The starting design is a 124-residue nanobody (VHH) against a late competence development ComFB family protein from Eubacteriales, and the target sequence may be just one domain of that protein. Every structure and outcome here is computed, and none rests on a binding measurement.

Target sequence: MQLKNYMEEVVASVIKRVLKDANCCTCEKCINDVTAIALNNLPPRYIVTEEGELYLKFREIQQQYEVDAIAAILRAAEIVKKNPRHA

Starting design: QVQLQESGGGLVQAGESLRLSCAASGGTDGIILMGWFRQAPGKEREFVASISVSTGRTYAMDFVKGRFTISRDNSKNTLYLQMNSLKPEDTAVYYCAAFERLYGGLGPYIYIYWGQGTQVTVSS

Co-folded model of the target and the binder:
Amino acid sequence: MQLKNYMEEVVASVIKRVLKDANCCTCEKCINDVTAIALNNLPPRYIVTEEGELYLKFREIQQQYEVDAIAAILRAAEIVKKNPRHA
Amino acid sequence: QVQLQESGGGLVQAGESLRLSCAASGGTDGIILMGWFRQAPGKEREFVASISVSTGRTYAMDFVKGRFTISRDNSKNTLYLQMNSLKPEDTAVYYCAAFERLYGGLGPYIYIYWGQGTQVTVSS
């Protein structure tokens, strides 16, 4: 397994549902803008091993990361809503 | 099935305070995050603040930091928003939201429950 920031996977797993209920556009550009802002405001969780990944998927740890991601997405969505980059 | 009941809204003058409450009932064991949103007349609903159910960690928008405090009473499953130094710009319907982690085999499992809203009106 290559080096990866696990928070990218966490954000991707929740973002569409969160944006829909936050009244933020779910087009590819808006998702990318929200994702970038959210990830830049989340502590990264770099992993290189399958054991490290299994640890982060442990239910209690993953739930906390999901909570952190939802909060970061909600904040990022308010920023994107004020300055959407739809062509 | 989670039910959310907001209360504590009303008419106040600028500079005054209000405390909103949101009582959660039903099957609340899967709730991981609770929060407040608001919708001003003619505007889209916007995020205000949230609190982690398990850790109590709070997340708030910059426009309310220092004035609004989110908190939760674990024993009563009740969410609060203490709103101080209210401004006319804070006039809105305030909604309680609860985020449930659902278990299943297909993709993302976050479900969001909404309350009916409580009106906050701040006059100058």

Residues are numbered sequentially along each chain, without an antibody numbering scheme. The binder lies against a mostly helical surface, with I32, L33, F37, F47 and F99 covering a hydrophobic strip formed by the target's V67, I70 and L74. Around it, binder R57, D62 and R101 form salt bridges with target D68, R75 and E66, respectively. The end of CDR3 reaches target V14, R17 and D21. Each trial modifies the template, which is the best design so far.

## Trial 1: I110W

I110W is a predicted loss for binding. The CDR3 isoleucine packs against the target's V14 and I70, whereas the tryptophan variant cannot be placed on the target with confidence. The indole ring is probably too bulky for this spot, and I110 stays.

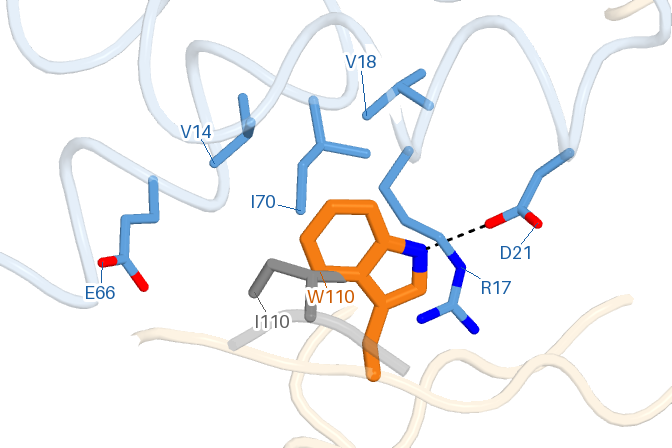
I110W near target V14, R17 and I70, with the old side chain in gray, the new one in orange and target residues in blue. The close-ups each come from a single predicted structure, whose polar contacts are dashed; some don't hold up in repeat predictions, and the text doesn't count them.

## Trial 2: Y111N

With Y111N in place, the target is predicted to be engaged better than by the template. The CDR3 tyrosine rests against target R17, while asparagine hydrogen-bonds to it, and binder W114 gains a hydrogen bond to target D21. A small polar group may suit this charged patch better than a ring. Y111N enters the template.

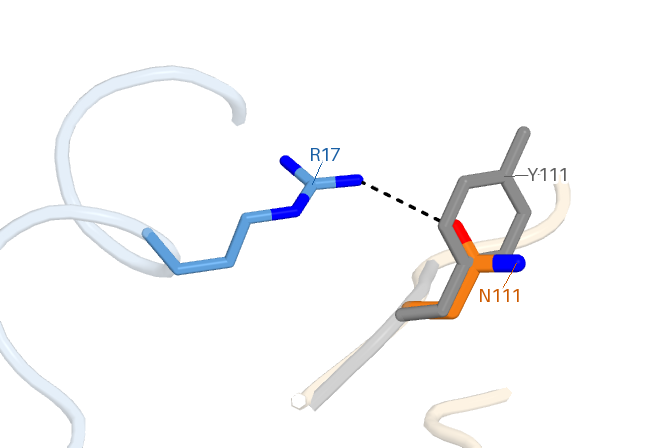
Y111N beside target R17.

## Trial 3: S54R

S54R increases computed affinity relative to the template and is carried forward. In CDR2, serine only grazes target Q64, and arginine only grazes Q63 and Q64. Elsewhere, binder P108 comes to rest on target S13. Positive charge may suit the acidic surroundings, but the direct contacts do not explain the gain.

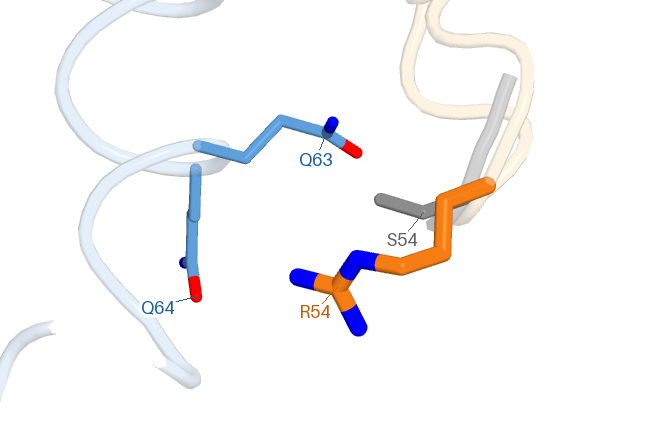
S54R near target Q63 and Q64.

## Trial 4: R101N

The model suggests that R101N leaves affinity far lower than before. The CDR3 arginine both packs against target E66 and forms a salt bridge with it. Asparagine offers only a neutral hydrogen bond, apparently a poor substitute, and binder P108 loses target S13. R101 is retained.

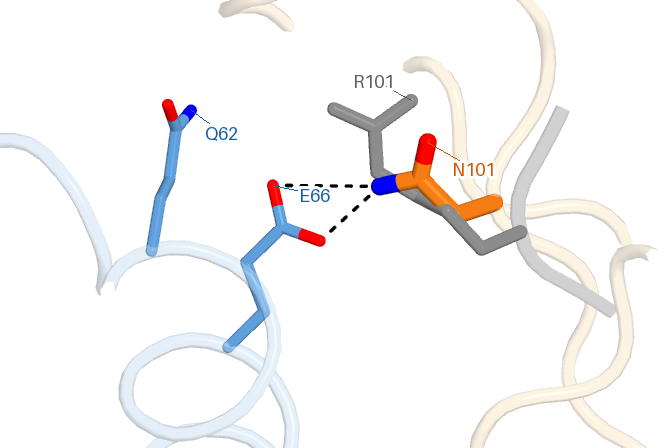
R101N with target Q62 and E66.

## Trial 5: R101L

The R101L variant is predicted to perform far worse than the template. Leucine packs against target Q63 and E66 but cannot form the salt bridge, and the contact between binder P108 and target S13 again disappears. Since neither a polar nor a hydrophobic replacement serves, the positive charge is probably what matters.

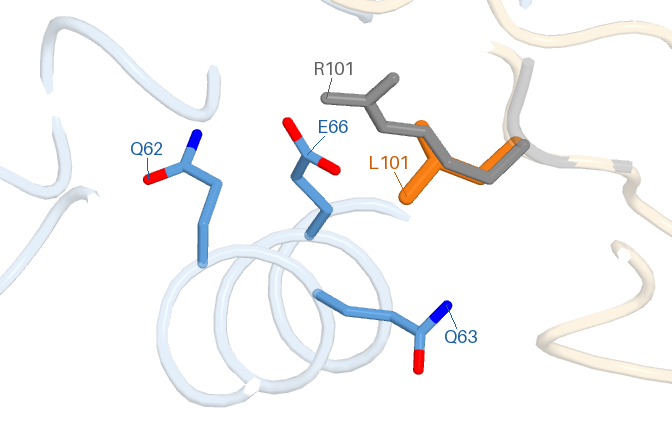
R101L with target Q62, Q63 and E66.

## Trial 6: Y59L/Y109D

Y59L/Y109D is a predicted gain for binding, and both changes join the template. In CDR2, Y59 packs against target V67 and A71 and hydrogen-bonds to D68. Leucine gives up that bond and sits on A71 and R75, while binder F99 gains contact with target L74. CDR3 position 109 has no lasting target contact as either residue. Closer hydrophobic packing is a plausible cause, though the credit belongs to the pair.

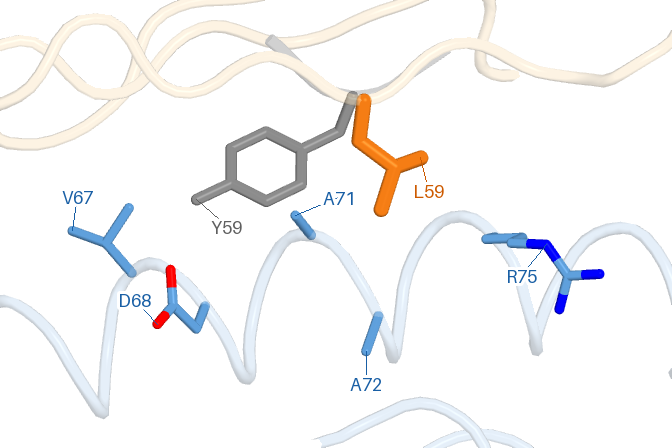
Y59L among target V67, D68, A71 and R75.

## Trial 7: N111R

With N111R in place, the target is expected to be engaged about as well as by the template. By this stage N111 only brushes target R17, and arginine does the same. Binder I112 loses its packing on target R17, and W114 its packing on D21, at no evident cost. The template keeps N111.

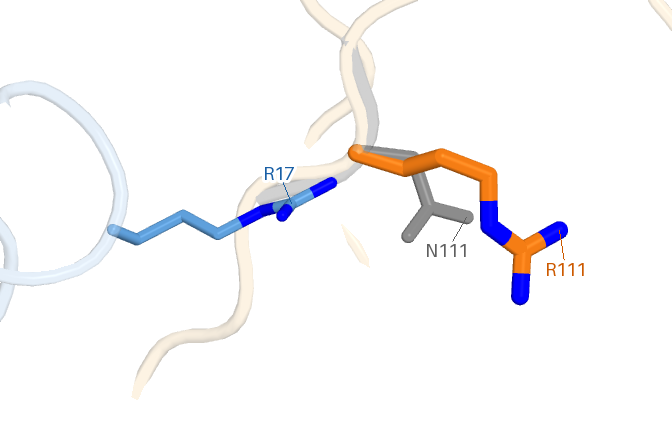
N111R beside target R17.

## Trial 8: P108G/I112R

P108G/I112R sharply decreases predicted affinity relative to the template. In CDR3, proline's packing against target S13, V14 and E66 gives way to a backbone hydrogen bond from glycine to R17. At 112, arginine keeps contact with target D21 and adds a salt bridge, but loses isoleucine's packing on R17. Binder I32 and Y103 also lose target Q63, and Y103 loses R59. Glycine may loosen the loop, although either change could be responsible, and neither is kept.

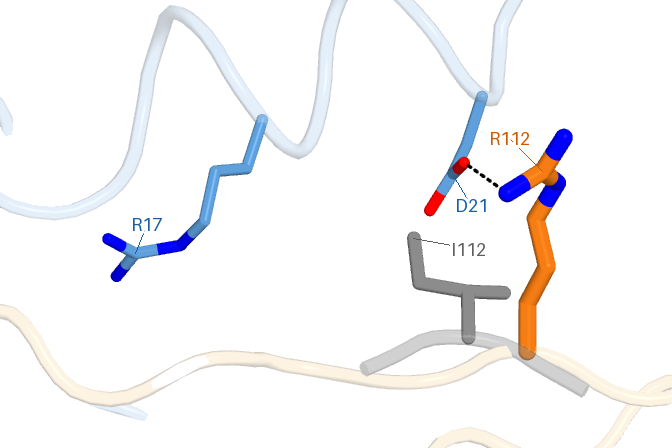
I112R with target R17 and D21.

## Trial 9: I32V/N111Q

The model suggests that I32V/N111Q leaves affinity much lower than before. In CDR1, I32 spans target Q63 and V67, whereas the shorter valine reaches only V67. Glutamine at 111, like asparagine, hardly meets target R17. Binder R45 loses its hydrogen bond to the target's D21 backbone, and R101 and Y103 lose their packing on E66 and R59. The earlier tolerance at 111 casts suspicion on I32V without proving it responsible.

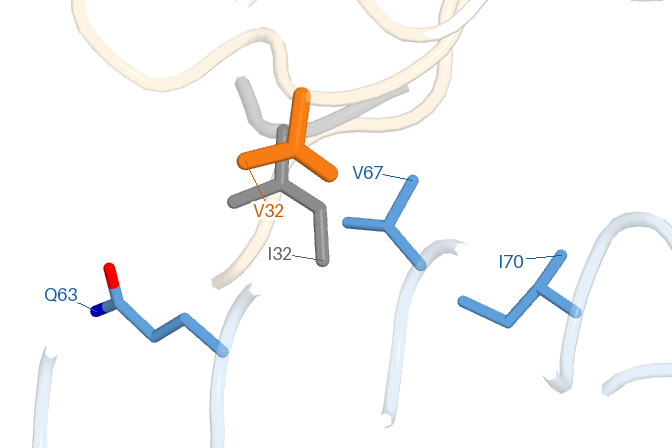
I32V near target Q63, V67 and I70.

## Trial 10: R54T

In the prediction, the R54T variant performs worse than the template. Arginine now lies at the fringe of target E60 and Q64, and threonine at the fringe of Q63, so close contacts explain little. Arginine's advantage over both serine and threonine would fit a longer-range attraction to E60. R54 stays.

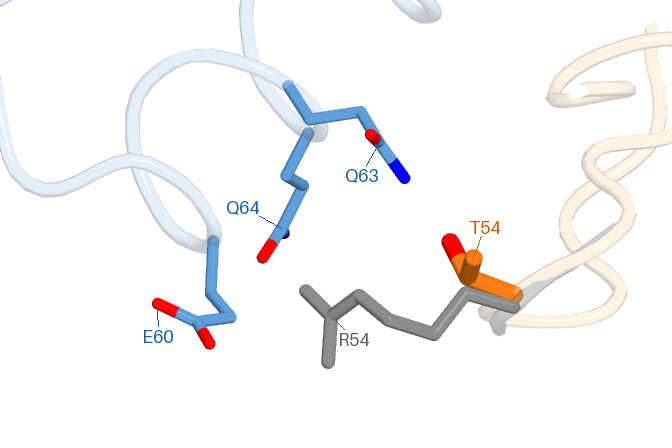
R54T near target E60, Q63 and Q64.

## Trial 11: I32L/L33V

I32L/L33V is a large predicted loss for binding. In the template these CDR1 neighbors share target V67, with I32 also on Q63 and L33 on I70. The variant has no reliable modelled placement. Both replacements are hydrophobic, which suggests that shape matters at one or both positions.

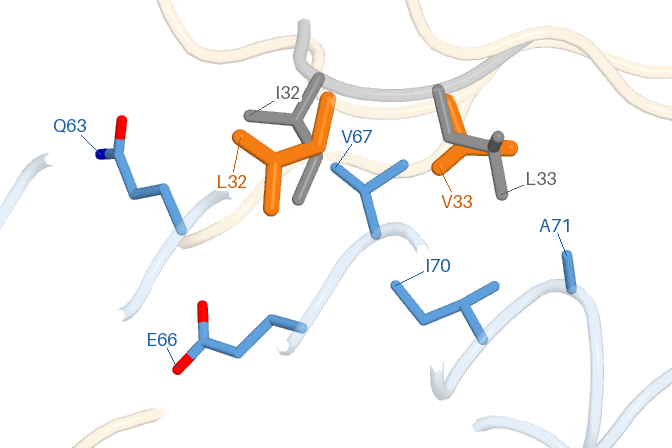
I32L/L33V facing target Q63, V67 and I70.

## Trial 12: L59F

With L59F in place, the target is predicted to be engaged less well than by the template. Leucine touches target A71 and R75, while phenylalanine keeps only A71. A flat, rigid ring seems to fit here less well than a branched aliphatic chain, which is consistent with the earlier replacement of tyrosine. L59 remains.

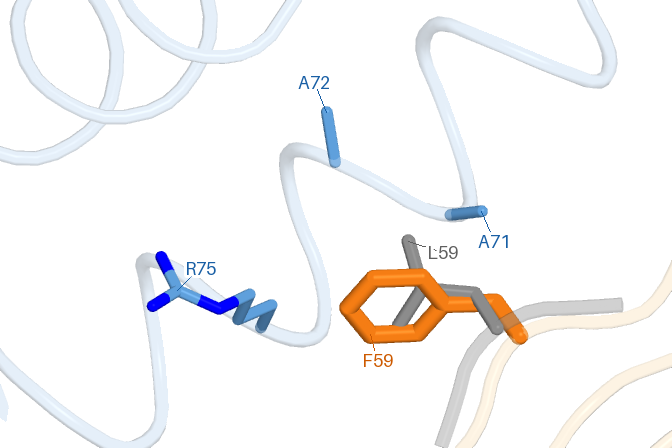
L59F with target A71, A72 and R75.

## Trial 13: F99L

F99L greatly decreases computed affinity relative to the template. The CDR3 phenylalanine covers target I70 and L74 in the hydrophobic strip, and with leucine the model finds no convincing complex. The smaller side chain probably cannot cover the same surface, so F99 stays.

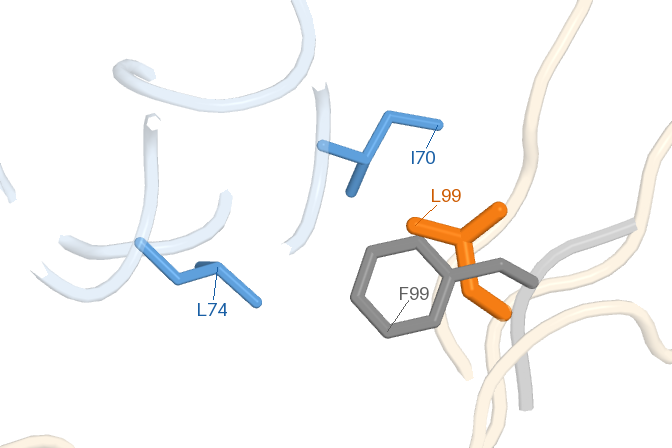
F99L opposite target I70 and L74.

## Trial 14: R54T/I112E

The model suggests that R54T/I112E leaves affinity far lower than before. R54 is only marginally in touch with target E60 and Q64, while I112 packs against R17 and D21. The variant yields no dependable binding arrangement. R54T alone has a milder predicted cost, so I112E likely adds to it, perhaps by placing a negative charge beside target D21.

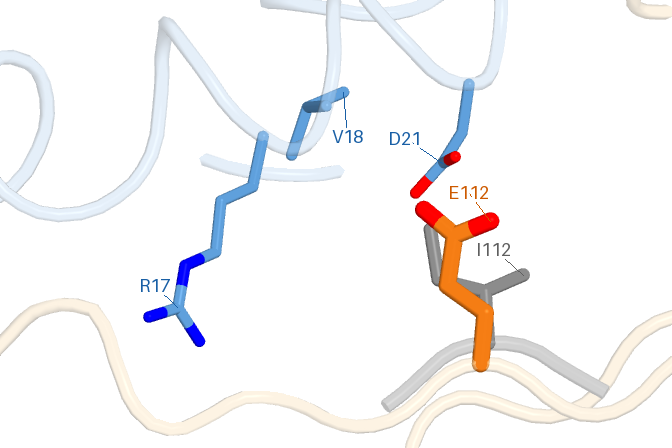
I112E near target R17, V18 and D21.

## Trial 15: R57K

The R57K variant is predicted to perform on par with the template. Either residue at this CDR2 position forms a salt bridge with target D68, suggesting that the charge matters more than the group carrying it. With no clear gain, R57 is kept.

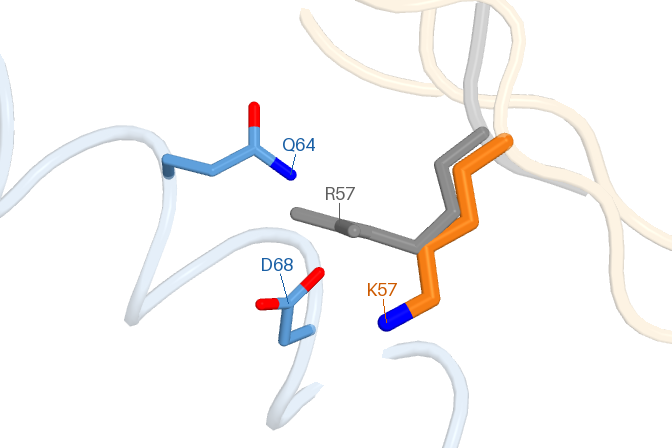
R57K with target Q64 and D68.

## Trial 16: I32R

I32R is a major predicted loss for binding. Arginine keeps isoleucine's contact with target V67 but not with Q63. Binder L33 gains target A71, while R45 loses its hydrogen bond to the D21 backbone, and I112 and W114 lose their packing on R17 and D21. A long, charged chain beside the hydrophobic strip may shift the whole binder. This isolated change strengthens the case for isoleucine.

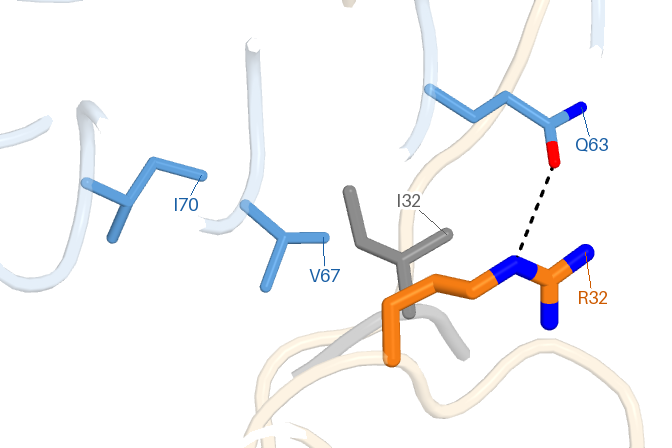
I32R near target Q63, V67 and I70.

## Trial 17: L33G/I110V

With L33G/I110V in place, the target is expected to be engaged far worse than by the template. L33 lies on target V67 and I70, while I110 packs against I70 and hydrogen-bonds through its backbone to R17. The variant cannot be positioned reliably. Both changes remove hydrophobic bulk around I70, a likely cause, but their shares are unknown.

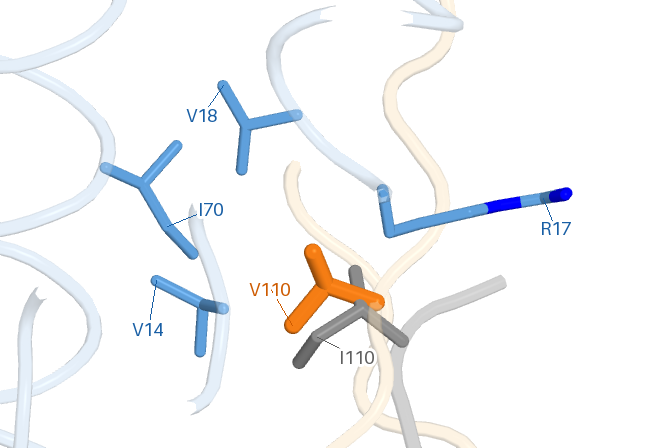
I110V near target V14, R17, V18 and I70.

## Trial 18: S52D/F99V

S52D/F99V strongly decreases predicted affinity relative to the template. In CDR2, S52 only skims target Q64 and V67. Aspartate hydrogen-bonds to Q64 and packs against V67, but brings its charge close to the acidic D68. Valine at 99 loses target L74 and scarcely reaches I70, and packing on target R17 passes from binder I112 to I110. Loss of the ring fits the F99L result, and charge repulsion may contribute. Neither change is kept.

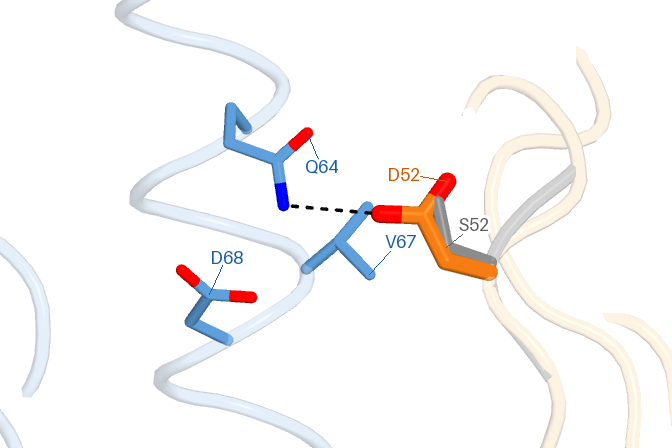
S52D with target Q64, V67 and D68.

## The final design

The best design overall comes from trial 6 and carries S54R/Y59L/Y109D/Y111N. It is predicted to bind far better than the starting design, with moderate confidence in the modelled interface.

Final design: QVQLQESGGGLVQAGESLRLSCAASGGTDGIILMGWFRQAPGKEREFVASISVRTGRTLAMDFVKGRFTISRDNSKNTLYLQMNSLKPEDTAVYYCAAFERLYGGLGPDINIYWGQGTQVTVSS

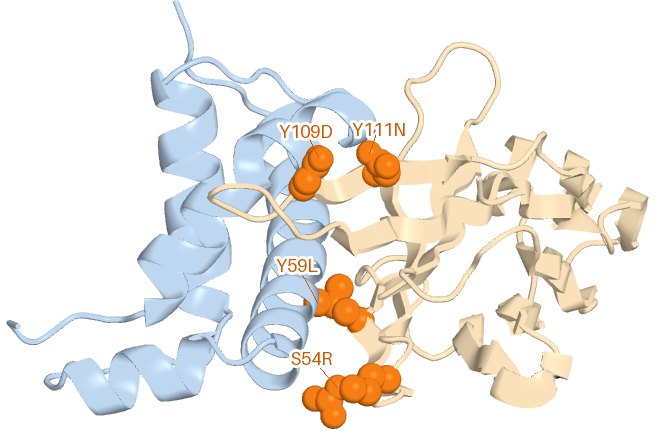
The final complex, with the target in pale blue, the binder in pale orange and side chains that differ from the start as orange spheres.

## What the target wants

The predictions favor close-fitting hydrophobic cover over target V67, I70, A71 and L74. On the binder, this means isoleucine at 32 and 110, the phenylalanine ring at 99, and leucine rather than a ring at 59. L33, P108 and I112 also look worth keeping, although each is changed only as part of a pair. Framework F37, R45, F47, M61 and W114, along with CDR3 Y103, make further contacts but are untested.

Around that core, the predictions favor positive charge facing the target's acidic residues: arginine at 101 for E66, arginine or lysine at 57 for D68, and arginine at 54, loosely near E60. Position 111, beside target R17, does better with asparagine than tyrosine and also tolerates arginine.

They disfavor shrinking the core side chains, putting tryptophan at 110 or arginine at 32, and neutralizing 101. Acidic residues near target D21 or D68 look risky too, on evidence from paired changes. A new hydrogen bond or salt bridge is no assurance of a predicted gain when established packing is lost along with it.